Researcher: The target is a DUF4136 domain-containing protein from Bacteroidota: MRQTLLILTFILTSFMSFGQTQHLEPAKDFKQYEGDLKEYYDNVFPLLYKDYSDKPIARYTSMPSFSNEYSFSIEKIEGKNFVVSNRMSENFWYAKKRKKVKVITSKTELTNDLYLKIVDLFKLLEEQTKKPEKNITGFDGVTYYFATTDKNGQIKIGETWSPDDNSLLDRLVKICDNVYSLGNRNNVSQTDILRDIENLLNDLKK

The starting nanobody, numbered sequentially rather than by an antibody scheme, is: QVQLQESGGGLVQAGGSLRLSCAASGSIIIYGAVGWYRQAPGKQREFVAISSSRGIDYAGSVKGRFTISRDNAKNTVYLQMNSLEPEDTAVYYCNVSKPPFEYWGQGTQVTVSA

Predicted complex (target, then binder):
Amino acid sequence: MRQTLLILTFILTSFMSFGQTQHLEPAKDFKQYEGDLKEYYDNVFPLLYKDYSDKPIARYTSMPSFSNEYSFSIEKIEGKNFVVSNRMSENFWYAKKRKKVKVITSKTELTNDLYLKIVDLFKLLEEQTKKPEKNITGFDGVTYYFATTDKNGQIKIGETWSPDDNSLLDRLVKICDNVYSLGNRNNVSQTDILRDIENLLNDLKK
Amino acid sequence: QVQLQESGGGLVQAGGSLRLSCAASGSIIIYGAVGWYRQAPGKQREFVAISSSRGIDYAGSVKGRFTISRDNAKNTVYLQMNSLEPEDTAVYYCNVSKPPFEYWGQGTQVTVSA
Repeated sequence: MRQTLLILTFILTSFMSFGQTQHLEPAKDFKQYEGDLKEYYDNVFPLLYKDYSDKPIARYTSMPSFSNEYSFSIEKIEGKNFVVSNRMSENFWYAKKRKKVKVITSKTELTNDLYLKIVDLFKLLEEQTKKPEKNITGFDGVTYYFATTDKNGQIKIGETWSPDDNSLLDRLVKICDNVYSLGNRNNVSQTDILRDIENLLNDLKK
Repeated sequence: QVQLQESGGGLVQAGGSLRLSCAASGSIIIYGAVGWYRQAPGKQREFVAISSSRGIDYAGSVKGRFTISRDNAKNTVYLQMNSLEPEDTAVYYCNVSKPPFEYWGQGTQVTVSA
């Protein structure tokens, strides 16, 4: 079967935690984890989501294997739209004293145009989230989560693991890292982010 | 794919000892939290012992009797079980975790007769 030739190529990439899909997967139900992994998620998320709404408009979480976890959330504060960015003071999984880990929070007001496009992006990502086609394994990479609240008030969370360079999901992560950096008050252009979102939205709809 | 294989279970008299082993394929044990869990018939799986970057911890019911250790060079985790009691009878599972991944072995039966 000619699938064997294509499988040989993909098998090489699968052993390197290759992500074949250009869509998010539904996040695993964190309640089904046991032991130390459950303890990690039960304790890290309340810190990462400090001062965030419990009904996310658009929430991005980056959980690197060996470096500090960080996130942003789009929040309405006193009638204005902000990106709020949180980062851990050290990697929480490896921290010897988790009670000493701190969260550093900052925020930046968004233009209305950028706000609306971030909302559009996270809505489309939720609509395109599909069950995984293949199991992946690894221990050196980054897990990403993308959350929004649907029309029924249900929180929907998509995930991906270390997307391939220049894939659609890699572009998504780079855009979200720039939005995080904007909320972290780094010098990042809202106009450039807006353009990148518009381009990604067009490519996702193809 | 990480695979975990437990061994060392069996039948033992109360007061006796057993040593369980869990061999892992790949290097996950070096970077992960490694632990032992057990499930008695009709009960939920329960924590026994863990070795992680934060140190070693034990369930209260086994503290002082059981010792977890690991050999990173052999990718193997051990559970030394001393002073065994009939209530230690269970299937013992090895667990290795590193976010977002969690791996379980197939289990090894330990039966402690009165």

Modeller: All structures and effects on binding here are predicted by a model, not measured.

Researcher: The first candidate makes three CDR3 swaps: S97->T, P100->L and F101->Y. What do they disturb?

Modeller: S97 touches target L37. P100 rests on target T143 and W161, its backbone hydrogen-bonding to Y33, and F101 covers target I136, T137, G138 and W161. The candidate ranks far worse than the start. The model cannot place it reliably, so no contacts explain the drop.

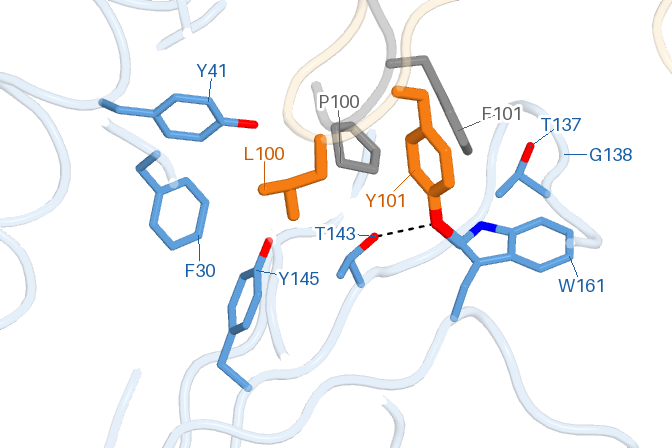
Binder swaps F101->Y and P100->L near target T143 and W161, with old side chains gray, new ones orange and target residues blue. In every panel, a dashed line is a polar contact in that particular model; the text follows the consensus of the predictions, so the two can differ.

Researcher: Suppose F101->Y comes instead with S53->A, at a CDR2 serine lying against target Y94?

Modeller: That ranks better and becomes the running best. A53 still meets Y94, suggesting the hydroxyl is dispensable. Binder Y101 and V2 now touch target F139, while binder Y31 leaves it. Either swap could supply the gain, but tyrosine at 101 is evidently tolerated.

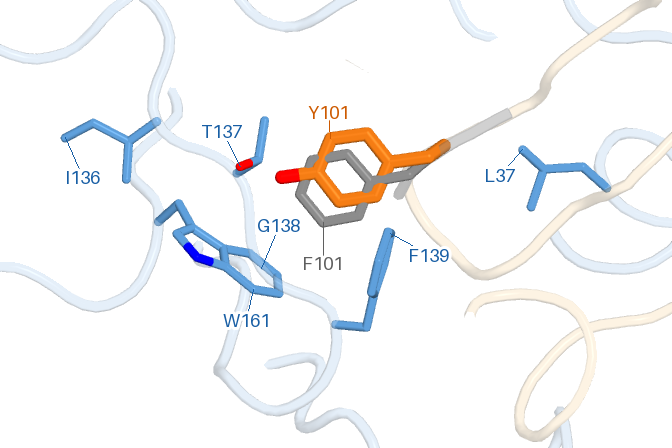
Binder swap F101->Y beside target I136 to F139 and W161.

Researcher: On that design, what about I30->E and A33->S in CDR1? I30 has no stable partner, and A33 sits against target D36 and W93.

Modeller: The modelled interaction gets stronger, and both swaps are carried forward. S33 keeps those neighbours and adds a hydrogen bond to D36, while E30 makes no lasting contact. A small donor beside a carboxylate is a plausible reason, though the swaps are not separated.

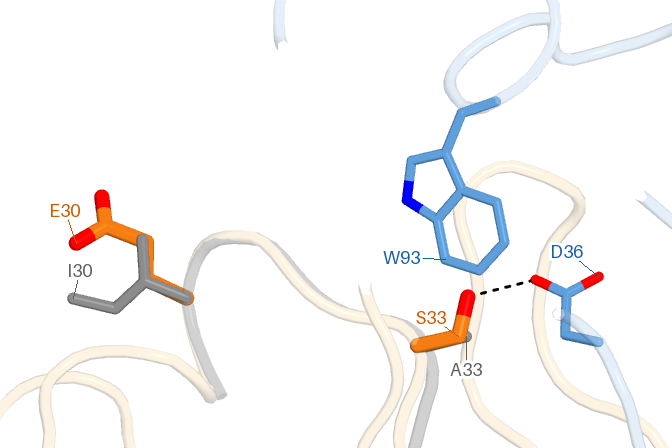
Binder swaps A33->S and I30->E, with target D36 and W93.

Researcher: Next come A53->L and S97->G. A53 touches target Y94, while S97 only grazes target D36, L37 and W93.

Modeller: By the score, this is inferior to the running best. L53 reaches target W93 and Y94, and its backbone bonds to K96; G97 just brushes W93. The added contacts may be outweighed by crowding from leucine or a looser CDR3 from glycine.

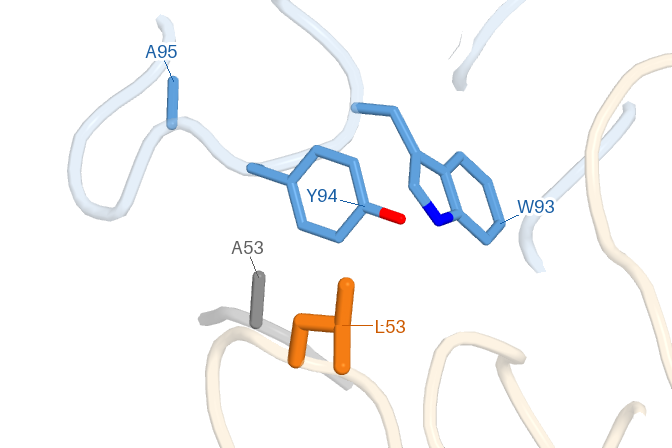
Binder swap A53->L beside target W93, Y94 and A95.

Researcher: How do Y31->N and S33->V in CDR1 fare with R54->I in CDR2?

Modeller: Y31 touches target F66 and bonds through its backbone to Y94, and S33 bonds to target D36. R54 forms a salt bridge with D36, bonds to the target backbone at W93 and A95, and lies along K96 and R98. Replacing them ranks far worse, and no dependable complex emerges. Valine and isoleucine would leave D36 without two polar partners, a possible cause.

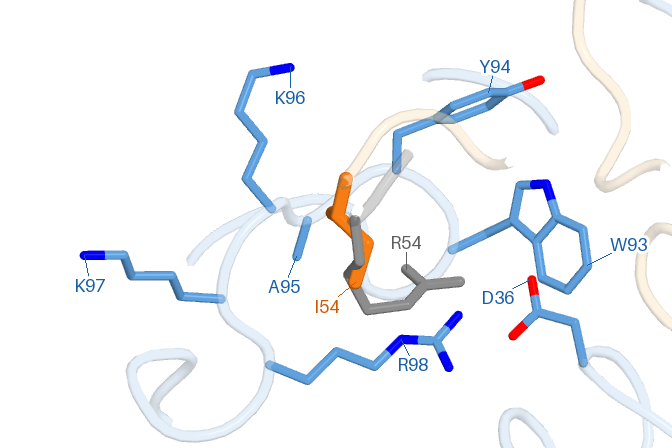
Binder swap R54->I, laid onto the earlier design's pose, near target D36, W93 and R98.

Researcher: Take S27->H in CDR1 with P100->N. S27 skims target F139; P100 touches target T143 and bonds through its backbone to Y33.

Modeller: The model makes this less likely to bind. H27 finds no regular partner. N100 hydrogen-bonds to target Y41, T143 and the M63 backbone, but binder P99 loses target L37 and Y40, and binder K98 loses its bond to target S65. Proline may hold a loop shape worth more than the new bonds.

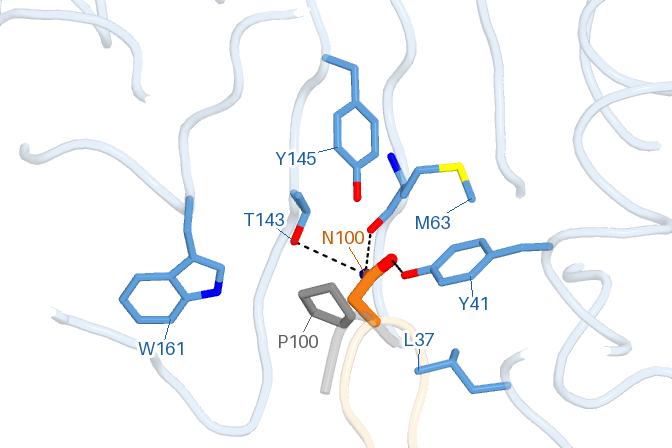
Binder swap P100->N among target Y41, M63 and T143.

Researcher: What of K98->P, P99->Y and P100->L together in CDR3?

Modeller: K98 bonds to target S65 and the F139 backbone, and touches F66 and F139. P99 nestles against target L37, Y40 and W93, and P100 against T143. The result is far inferior by the score, with no trustworthy placement. Moving prolines around probably reshapes the loop, and the lysine's donor group goes too.

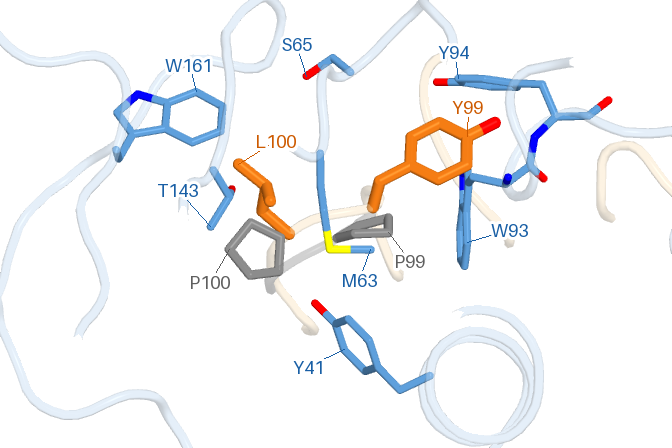
Binder swaps P100->L and P99->Y, laid onto the earlier design's pose, near target W93, T143 and W161.

Researcher: And S97->F with P99->M? Both old residues lie by target L37 and W93, the serine only loosely.

Modeller: This ranks far below the running best, and its position on the target is uncertain. My inference is that the space suits compact residues, or that the loop needs proline's rigidity.

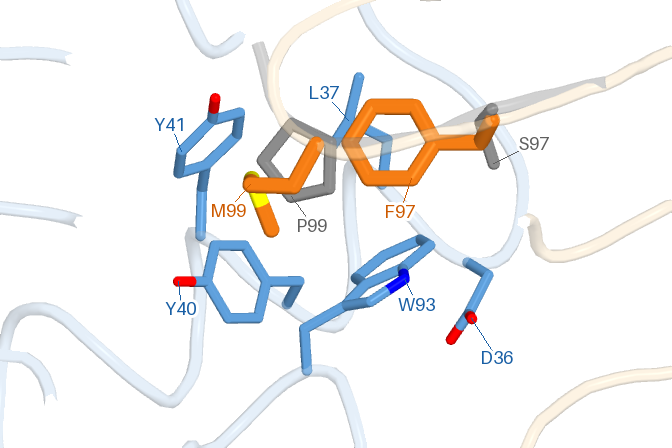
Binder swaps P99->M and S97->F, laid onto the earlier design's pose, near target L37, Y40 and W93.

Researcher: R54->D and K98->T replace the partners of target D36 and S65, respectively. What happens?

Modeller: The modelled interaction gets much weaker. The nanobody shifts, leaving D54 only glancing contact with target A95 to R98, and T98 with target W93 and F139. Aspartate could be repelled by D36, and threonine is probably too short to stand in for lysine.

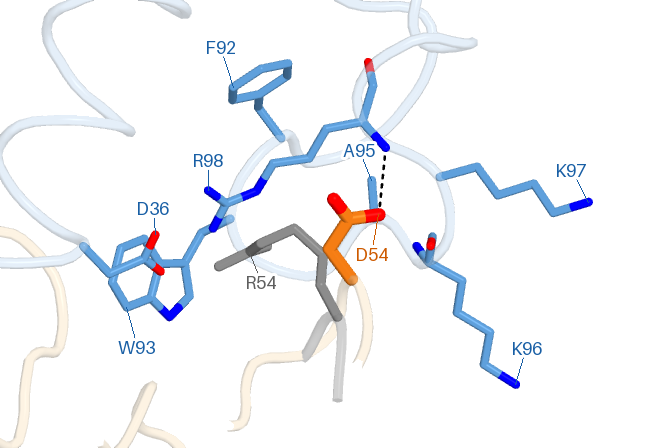
Binder swap R54->D near target D36, K96 and R98.

Researcher: Consider I28->V in CDR1 and I50->P in CDR2. The isoleucines touch target F139 and D36, respectively.

Modeller: That pair ranks far worse. V28 retains F139, but P50 has no persistent contact. Binder A53 also loses target Y94, and binder R54 loses target K96 and its bond to the W93 backbone. This pattern suggests proline distorts CDR2, although it is not tested alone.

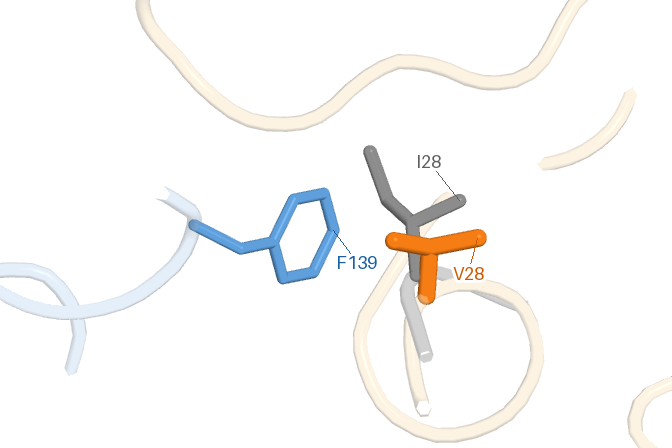
Binder swap I28->V beside target F139.

Researcher: Now Y31->I and G32->A in CDR1, plus Y103->L in CDR3. Only Y31 steadily engages the target, at F66 and Y94.

Modeller: This candidate is superior by the score, so all three join the running best. I31 keeps the F66 contact and the backbone bond to Y94, while A32 and L103 have no consistent partners. Binder S97 gains target W93, and binder K98 gains target Y94 and a bond to the S65 backbone. The benefit may come indirectly, from better seated loops, and no single swap can be credited.

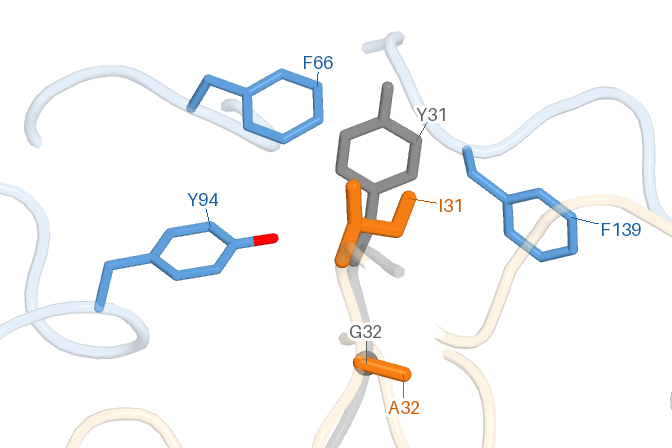
Binder swaps Y31->I and G32->A near target F66, Y94 and F139.

Researcher: What if I31->Y restores the tyrosine by target F66, while R54->H replaces the arginine paired with target D36?

Modeller: Binding becomes much less likely, by the model. Y31 touches target F66 and Y94. H54 bonds to target R98 and the A95 backbone but lacks the salt bridge. Binder K98 trades its bonds with target S65 for a salt bridge to D140. Losses at both D36 and S65 could account for the fall.

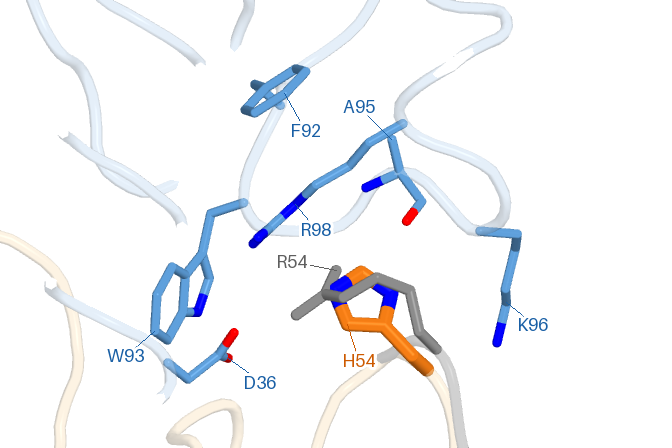
Binder swap R54->H near target D36, A95 and R98.

Researcher: Another candidate combines I28->L, I31->Y and S33->G. The old residues meet target F139, F66 with Y94, and D36 with W93, respectively.

Modeller: It ranks far worse. L28 leaves F139, Y31 rests on Y94 without F66, and G33 hardly reaches D36 or W93. Binder K98 again loses its bonds to target S65. The missing serine hydroxyl and a more flexible CDR1 may both contribute.

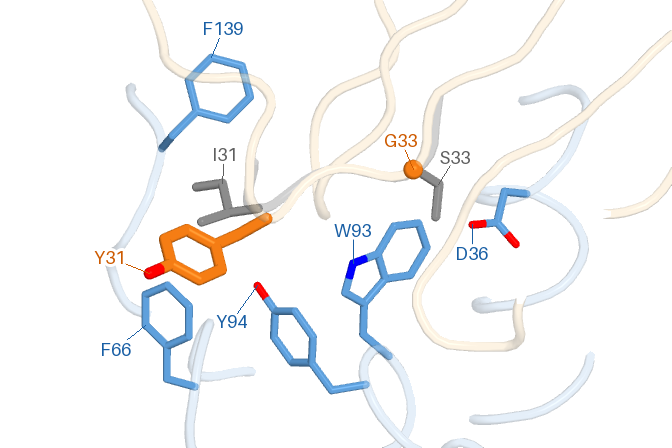
Binder swaps I31->Y and S33->G near target D36, F66, W93 and Y94.

Researcher: How about I28->Y, at the contact with target F139, together with R54->N, at the bridge to target D36?

Modeller: The score puts it far below the running best. Y28 only brushes F139, and N54 keeps just the bond to the target A95 backbone. A short, neutral amide seems unable to replace arginine's reach and charge.

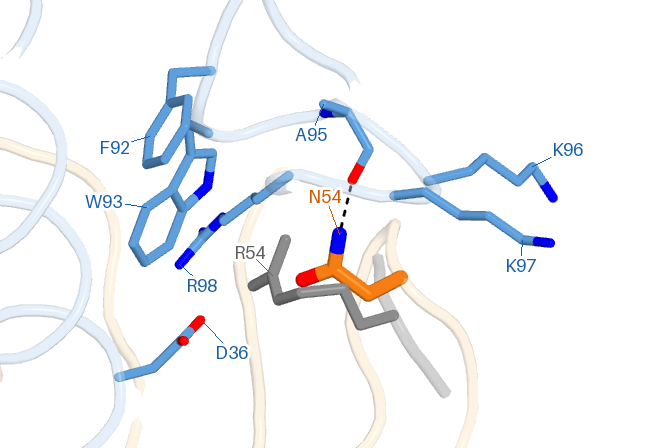
Binder swap R54->N near target D36, W93 and A95.

Researcher: Then K98->G and Y101->F. K98 bonds to target S65 and touches F66 and Y94; Y101 touches target I136 and F139 and bonds to the G138 backbone.

Modeller: The modelled interaction gets weaker. G98 makes only faint contact with target L37 and W93, and F101 retains just F139. Both swaps remove side-chain hydrogen bonding, so either could be responsible.

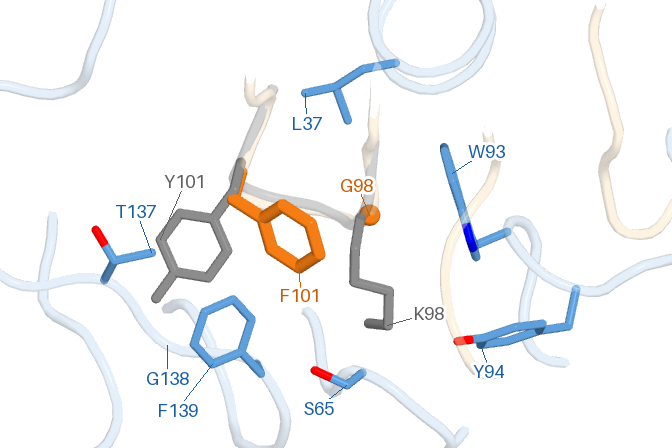
Binder swaps Y101->F and K98->G near target S65, Y94, G138 and F139.

Researcher: What follows from R54->Y, Y101->R and E102->S? R54 pairs with target D36, and Y101 lies on the target loop around G138. E102, in CDR3, touches target Y33 and bonds to the E34 backbone.

Modeller: The combination is far inferior by the score. Y54 touches target K96 and bonds to R98, but misses D36. R101 bonds to target T137 and the G138 backbone, and S102 touches target L37 instead of its old partners. Losing the hold on D36 and E34 is a likely cost.

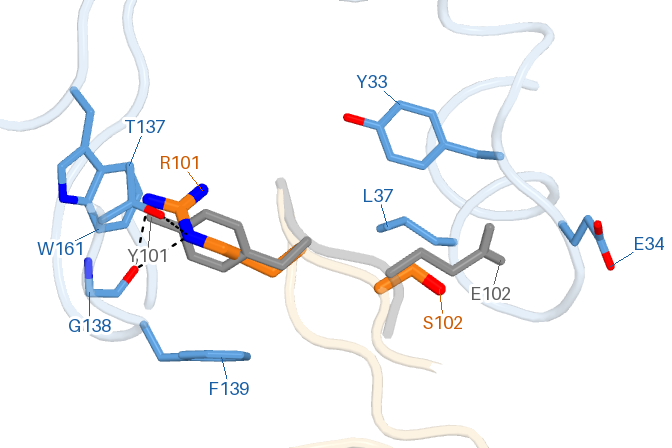
Binder swaps Y101->R and E102->S near target Y33, E34, T137 and G138.

Researcher: And R54->H with Y101->R, changing those same partners of target D36 and G138 while E102 stays?

Modeller: It ranks worse. H54 again bonds to target R98 and the A95 backbone, without D36. R101 keeps tyrosine's partners and adds target W161, so the lost salt bridge is the likelier cause. The drop is smaller than when I31->Y accompanies histidine, so the companion swap appears to matter.

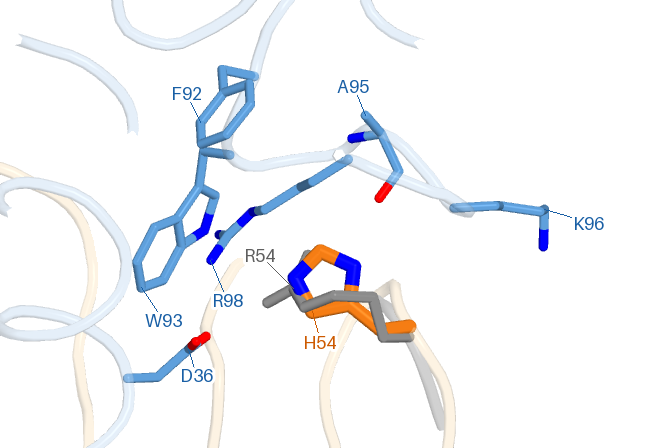
Binder swap R54->H with target D36, W93, A95 and R98.

Researcher: Which design is best overall?

Modeller: The one carrying I30->E, Y31->I, G32->A, A33->S, S53->A, F101->Y and Y103->L. It ranks far better than the start, and its interface is confidently predicted: QVQLQESGGGLVQAGGSLRLSCAASGSIIEIASVGWYRQAPGKQREFVAISSARGIDYAGSVKGRFTISRDNAKNTVYLQMNSLEPEDTAVYYCNVSKPPYELWGQGTQVTVSA

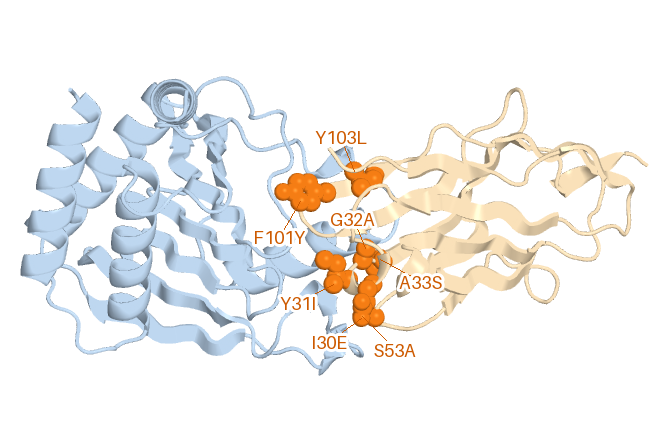
The whole final complex, with the target pale blue, the binder pale orange and side chains that differ from the start as orange spheres.

Researcher: What does this target want from a binder?

Modeller: The predictions favor polar partners for target D36: a small donor at binder position 33 and a long, positive side chain at 54. Every candidate replacing R54 ranks lower, despite that arginine's closeness to the positive target R98, though each also carries other swaps.

In CDR3 they favor a small serine at 97, lysine at 98 reaching target S65, and prolines at 99 and 100 against target L37, Y40, W93 and W161. Position 101 suits a large side chain that can cover target F139 and bond to the G138 backbone.

Around these, the favored design sets nonpolar I28, I31 and A53 against target F139, F66 and Y94, keeps I50 by target D36, and holds target E34 with R45, E102 and W104. The predictions argue against leaving D36 unpaired, putting bulky residues at binder positions 97, 99 or 100, and introducing glycine or proline at contact sites. Extra contacts alone are no promise of stronger predicted binding.